Engineer: A binder for this site on Coprobacter shikimate kinase has to cover exposed hydrophobic side chains while accommodating the charged and polar groups around them.

The target sequence is: MKRIFLTGYMGSGKSTLGLRLAQKAGLSFIDLDHYIETRFRKTINEIFAEKGEKEFRIIERNMLREVGEFEDVIIATGGGAPCFFDNIDYMNKQGCCIYLQTTPEILFQRLKHARSNRPLLRDKTDSELMEFIKTNLSAREEKYKRSSIIFDTGELESYDAIEKAVERLYTIIEQK

The starting minibinder, our first reference, is: MREELLKLIERKVREAAKAEGIKIKRIGVSSIAVRRRKRRYRVYAMLRDEDGIKYKYFDFKASR

Folding the sequences together gives this model.
Amino acid sequence: MKRIFLTGYMGSGKSTLGLRLAQKAGLSFIDLDHYIETRFRKTINEIFAEKGEKEFRIIERNMLREVGEFEDVIIATGGGAPCFFDNIDYMNKQGCCIYLQTTPEILFQRLKHARSNRPLLRDKTDSELMEFIKTNLSAREEKYKRSSIIFDTGELESYDAIEKAVERLYTIIEQK
Amino acid sequence: MREELLKLIERKVREAAKAEGIKIKRIGVSSIAVRRRKRRYRVYAMLRDEDGIKYKYFDFKASR
């Protein structure tokens, strides 16, 4: 029985790589944020707006513990999930954690056109976004690096690059 | 997963989709995640129809 958690900052490709990896490996795929939305019948943004961050992190922990019981699965976690409570320890206990490590420059290029959908990024200029990424990633990376595997995603700007990254990931998880 | 168990779970997924008005013969099942505890099953499924991606979450208990 195989269970894999993907950790990393928003824009690191957790869902893109995770879904493709699951398909290649014959595993199921869960995006934790989508799981939360399904369970609560509300978007992440709606939950944040109604309950605030403190309550959202409690919900996220509880839902992580739910998805951590599924069998033969790849689970993409939200960027904050590994950083709160004992979540990273829980994930390492329940399966194999892979940190999708991506540079701030690459993250910025992926996020600059999608910031409107994220409460913490919505009103930032490009300069403010780059600084926020650098600062926030620096604060979070200690937790991400507690993942049992650190995987350099490289640039995922083409279907070929994505496929090569999925191939590298598949080789790694086959050996575990 | 045993073929018989997979068939049962897939049938339960399609029953749950039908209850919400999703046409059975046009449903694509993209992913089924399962947690099993004895005869109790928790299921999270990703489905695709002409309107897009749908997600279903449910529990069921298998008979003996």

Analyst: All structures here are generated by a model, and the effects on binding are predicted from them, not measured. Each step mutates the reference, meaning the best design so far.

Engineer: The binder's Val34, in its first strand, makes a backbone-to-backbone hydrogen bond with target Glu71. Does Val34 to Arg improve binding?

Analyst: No, predicted binding is worse. The variant has no reliable pose, so contacts cannot explain why. Valine's branched side chain may help hold the strand extended.

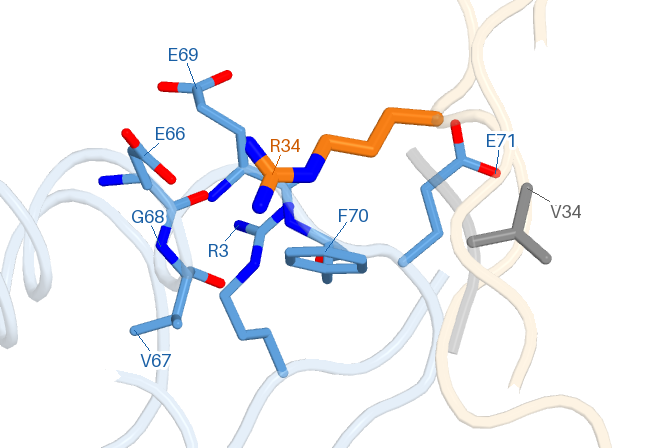
Val34 to Arg on the earlier pose, with the old side chain gray, the new one orange, and target residues, including Phe70 and Glu71, blue. These views use one predicted model apiece and draw its polar contacts as dashes; only those that persist from model to model count as bonds in the text.

Engineer: Tyr57, in the binder's third strand, rests against target Tyr35 and Arg39. Is binding impaired by Tyr57 to Glu?

Analyst: Yes, in the prediction, and the placement becomes uncertain. Glutamate might pair with arginine, but it probably covers this patch poorly.

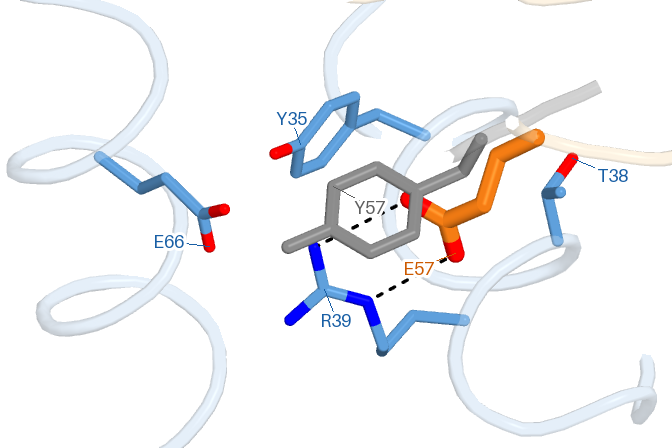
Tyr57 to Glu, near target Tyr35, Thr38 and Arg39.

Engineer: The binder's first-strand Ala33 nestles against target Ile30 and Phe70. In what direction, if any, would Ala33 to Thr move binding?

Analyst: Downward, as modelled, with no dependable pose. A branched, polar side chain may not fit where the methyl sits.

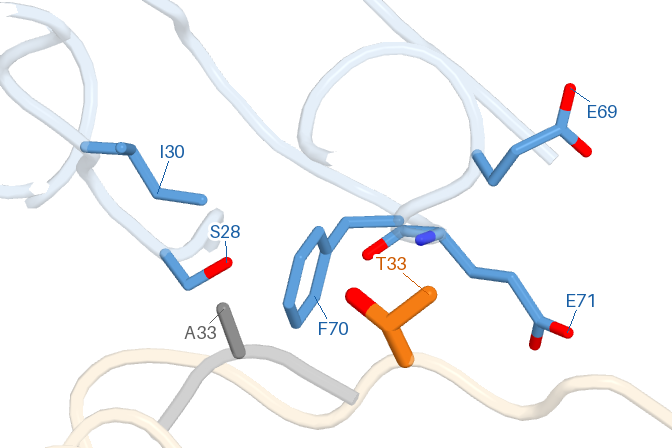
Ala33 to Thr on the earlier pose, near target Ile30 and Phe70.

Engineer: The binder's third-strand Tyr55 lies against target His34 and Thr38, hydrogen-bonding to the histidine. Would Tyr55 to Leu be expected to raise or lower binding?

Analyst: Lower it, most likely. No clear pose emerges, but leucine lacks both the ring and the hydroxyl, and either could matter.

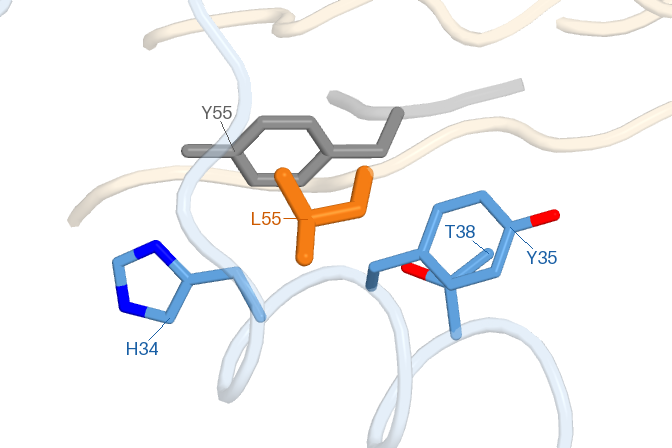
Tyr55 to Leu, near target His34, Tyr35 and Thr38.

Engineer: Binder Val34 and Arg36 both hydrogen-bond through their backbones to target Glu71. Evaluate Val34 to Ala with Arg36 to Leu: better, worse or equivalent?

Analyst: A worse predicted binder, with no trustworthy placement. The first strand may be disturbed, though neither mutation can be blamed alone.

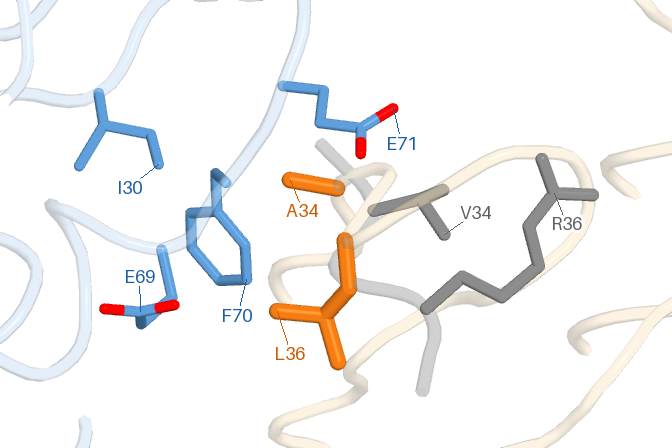
Val34 to Ala and Arg36 to Leu, near target Glu69, Phe70 and Glu71.

Engineer: Does Ala33 to Asn, at the binder's contact with target Ile30 and Phe70, improve binding?

Analyst: No, computed binding is worse, and the pose is unresolved. Like threonine, asparagine brings bulk and polarity to what seems a tight hydrophobic spot.

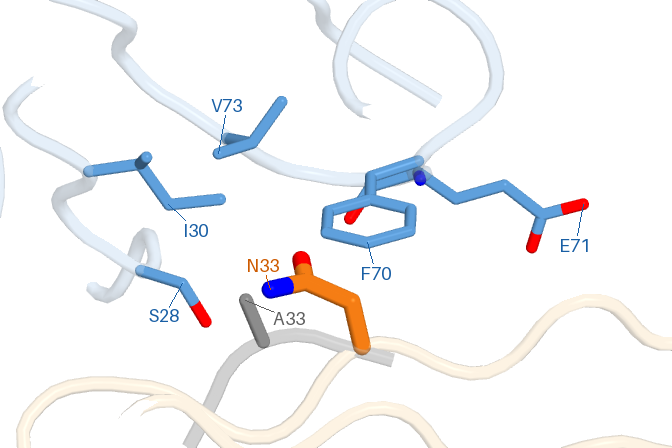
Ala33 to Asn, near target Ile30, Phe70 and Val73.

Engineer: Val29, in a binder loop, has no consistent contact with the target. Is binding impaired by Val29 to Lys?

Analyst: Not at all; predicted binding is greatly enhanced, and this becomes the reference. Lys29 only grazes target Gln23, but the neighboring Ser30 gains hydrogen bonds to the backbone of target Ala22 and Gln23, plus contact with target Ser28. Replacing valine may let the loop settle closer.

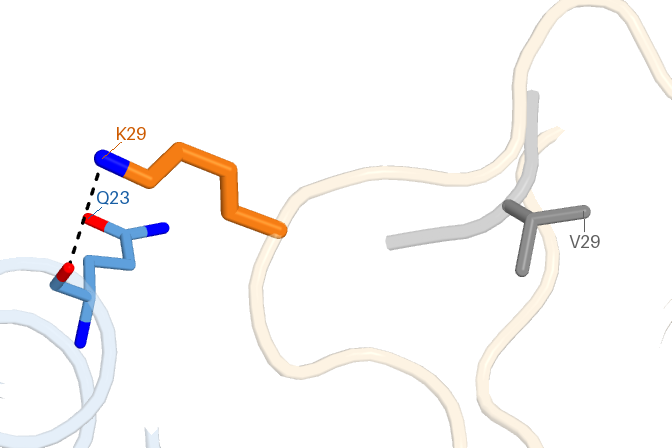
Val29 to Lys near target Gln23, with the old binder laid onto the new pose.

Engineer: Binder Ser30 now hydrogen-bonds to the target backbone at Ala22, Gln23, Leu27 and Phe29. Which way, if any, would Ser30 to Tyr move binding?

Analyst: Downward, by prediction. Tyrosine merely brushes target Ser28, the binder shifts, and the backbone bond with target Glu71 passes from binder Val34 to Ile32. The ring is probably too large for serine's niche.

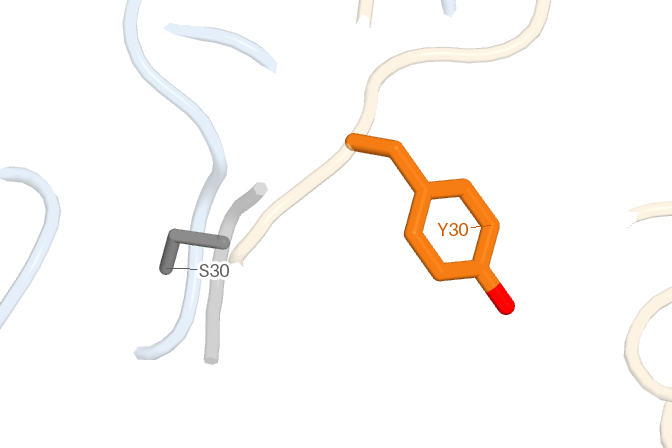
Ser30 to Tyr, with the old binder laid onto the new pose.

Engineer: The binder's second-strand Arg42 forms a salt bridge with target Glu66, touches Phe70 and sits near the like-charged Arg39. Would Arg42 to Trp raise or lower binding?

Analyst: Neither; expected binding is about unchanged, so arginine stays. Tryptophan hardly reaches target Phe70, and binder Arg37 loses its salt bridge with target Glu69. Relief from repulsion may offset the lost attractions.

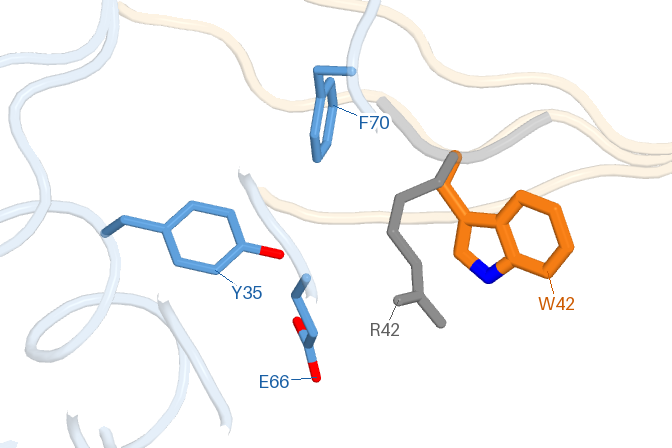
Arg42 to Trp, near target Tyr35, Glu66 and Phe70.

Engineer: The binder's second-strand Tyr44 contacts target Ile30, Tyr35, Thr38 and Phe70, and hydrogen-bonds to the Tyr35 backbone. Binder Tyr57 meets target Tyr35 and Arg39. How does Tyr44 to Phe with Tyr57 to Leu rate: better, worse or equivalent?

Analyst: Better, as modelled, and both carry forward. Phe44 gives up the hydrogen bond but adds target His34, while Leu57 adds target Thr38. Binder Arg37 loses its salt bridge. Closer hydrophobic packing is a plausible cause, but the credit cannot be divided.

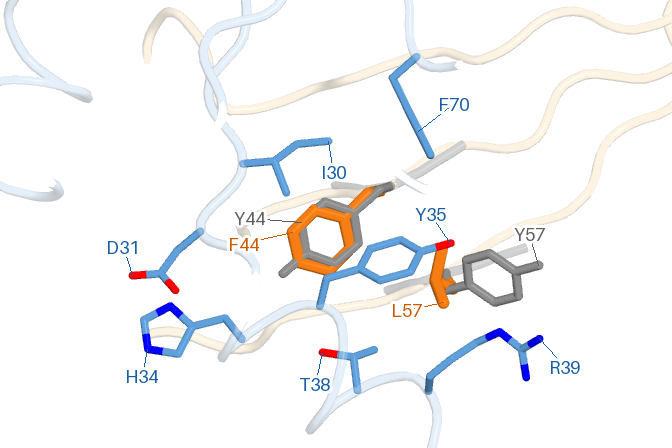
Tyr44 to Phe and Tyr57 to Leu, near target Ile30, His34, Tyr35 and Thr38.

Engineer: Arg2, in a binder loop, just skims target Glu71. Does Arg2 to Lys improve binding?

Analyst: No, it's predicted to be roughly neutral and is not kept. Lysine makes no lasting contact, while binder Arg36 gains a salt bridge with target Glu71. Position 2 looks peripheral.

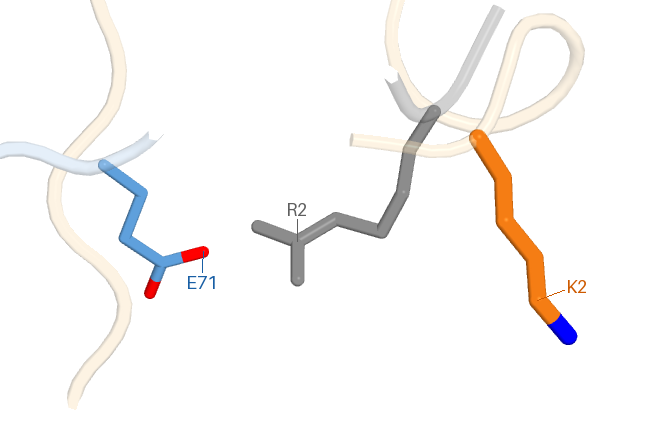
Arg2 to Lys, near target Glu71.

Engineer: The binder's third-strand Lys56 has only glancing contact with target Thr38. Is binding impaired by Lys56 to Ile?

Analyst: Not at all; computed binding is enhanced, giving a new reference. Isoleucine touches Thr38 just as lightly, but binder Glu20 gains a salt bridge with target Arg41, and binder Arg42 a hydrogen bond to target Tyr35. Isoleucine favors strands, so it may act indirectly by steadying the sheet.

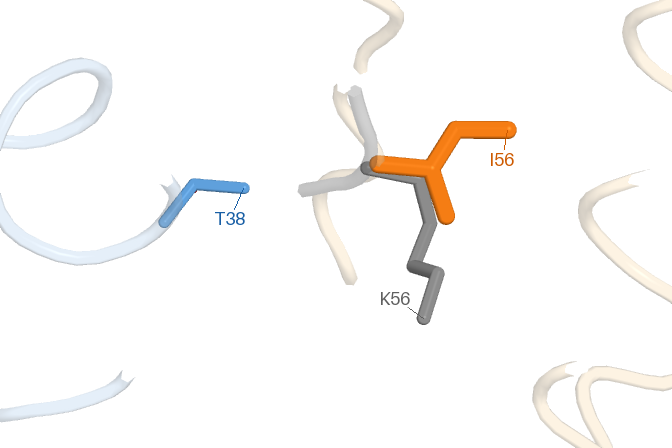
Lys56 to Ile, near target Thr38.

Engineer: Binder Val34 still pairs with the backbone of target Glu71. In what direction would Val34 to Ile move binding?

Analyst: Predicted binding stays put, and so does the reference. The backbone bond survives, probably because isoleucine shares valine's branching and strand preference.

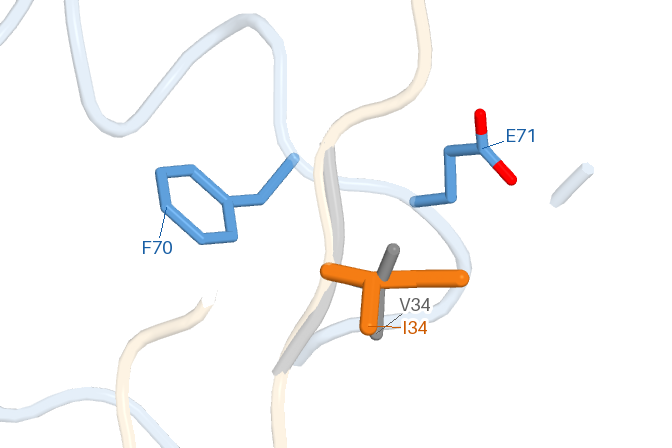
Val34 to Ile, near target Phe70 and Glu71.

Engineer: Binder Ala33 remains against target Ile30 and Phe70. Would Ala33 to Asp be expected to raise or lower binding?

Analyst: Lower it sharply, most likely. Aspartate finds no stable contact, the pose shifts, and the binder's loop loses hydrogen bonds to target Ala22 and Gln23. Burying a charge against hydrophobic side chains is probably too costly.

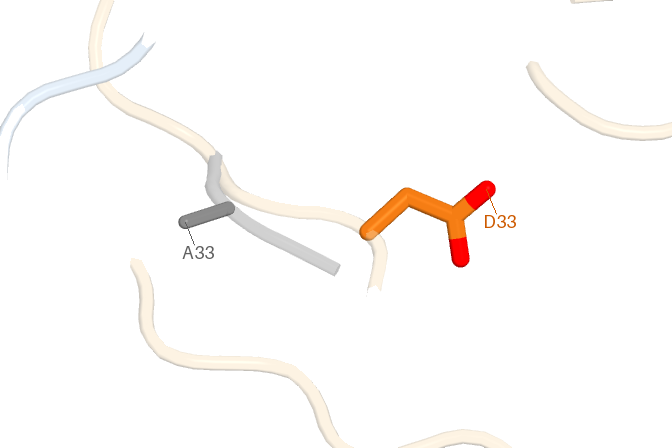
Ala33 to Asp, with the old binder laid onto the new pose.

Engineer: Binder Leu57 leans on target Tyr35 and Arg39. Evaluate Leu57 to Pro: better, worse or equivalent?

Analyst: A far worse binder, by prediction. Proline touches target Thr38 and Arg39, but binder Arg42 loses its bond to target Tyr35, and binder Phe44 loses target His34. Proline, rigid and lacking an amide hydrogen, likely distorts the strand.

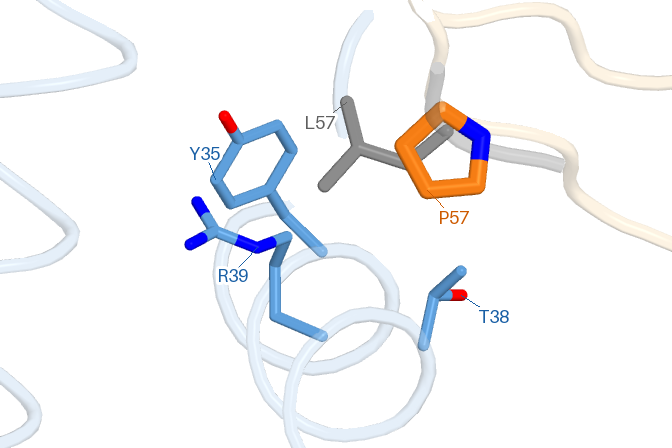
Leu57 to Pro, near target Tyr35, Thr38 and Arg39.

Engineer: In this reference, binder Lys29 lies against target Gln23 and hydrogen-bonds to its backbone. Does Lys29 to Gly improve binding?

Analyst: No, it's roughly neutral in the model, so lysine stays. Glycine scarcely touches Gln23, which suggests the earlier gain owes more to removing valine than to adding lysine.

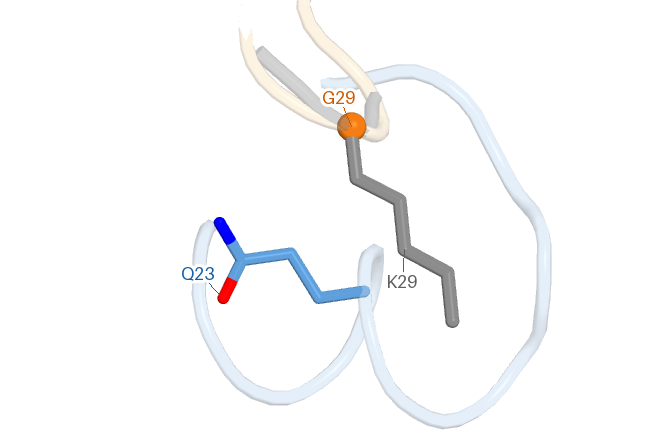
Lys29 to Gly, near target Gln23.

Engineer: Is binding impaired by Ala33 to Met, again where the binder meets target Ile30 and Phe70?

Analyst: Yes, predicted binding is severely impaired. Methionine keeps those contacts and adds target Ser28 and Phe29, yet the binder's loop loses bonds to target Ala22 and Gln23. Even hydrophobic bulk seems to pry the loop away.

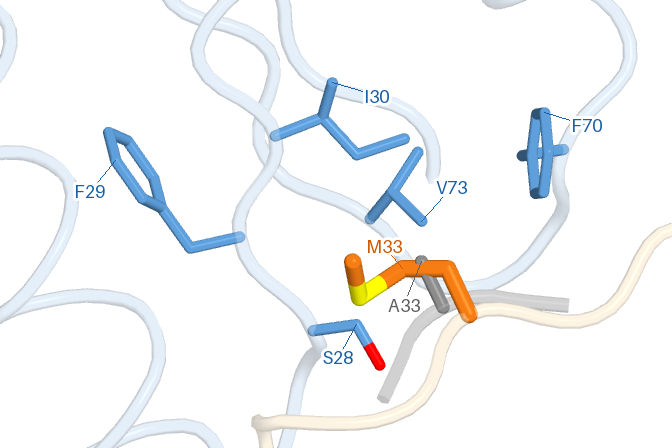
Ala33 to Met, near target Ser28, Phe29, Ile30 and Phe70.

Engineer: Which way would Ala33 to Gln, beside the same target Ile30 and Phe70, move binding?

Analyst: Steeply downward, as computed, with no credible pose. Every replacement here is larger than alanine, so crowding is the simplest shared explanation.

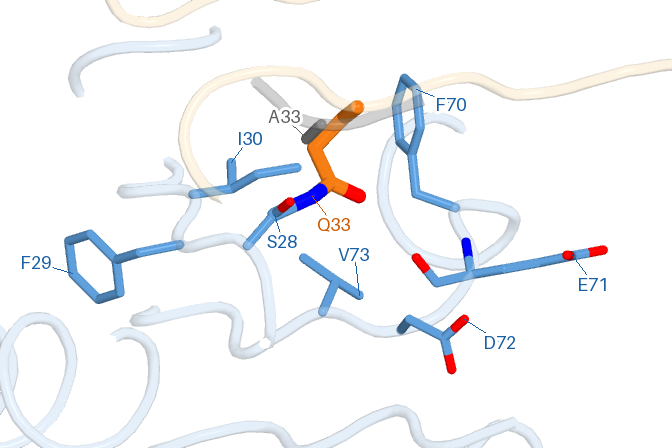
Ala33 to Gln, near target Ile30, Phe70 and Val73.

Engineer: Which design comes out best overall?

Analyst: The one carrying Val29 to Lys, Tyr44 to Phe, Lys56 to Ile and Tyr57 to Leu. It is predicted to bind far better than the start, with a confidently modelled interface.

Its sequence is: MREELLKLIERKVREAAKAEGIKIKRIGKSSIAVRRRKRRYRVFAMLRDEDGIKYILFDFKASR

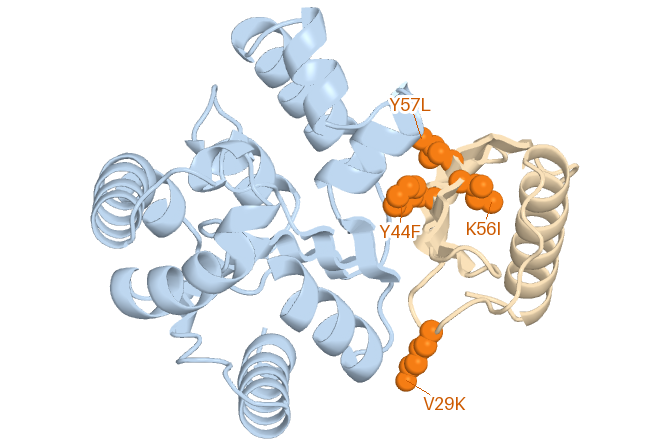
The final complex, with the target pale blue, the binder pale orange, and side chains that differ from the start as orange spheres.

Engineer: What does this target want from a binder?

Analyst: The predictions favor small residues where the backbones approach: binder Ser30 to hydrogen-bond along the target's main chain, and Ala33 against target Ile30 and Phe70. Binder position 29 does well with lysine or glycine, and position 34 with valine or isoleucine, pairing with target Glu71.

Against the target helix bearing His34, Tyr35, Thr38 and Arg39, they favor binder Phe44 and Leu57 together, alongside Tyr55, with Ile56 apparently in support. Binder Glu20 and Arg42 supply salt bridges, though the latter seems replaceable. They disfavor valine at binder position 29, a large ring at 30, anything bigger than alanine at 33, arginine at 34, leucine at 55, and glutamate or proline at 57.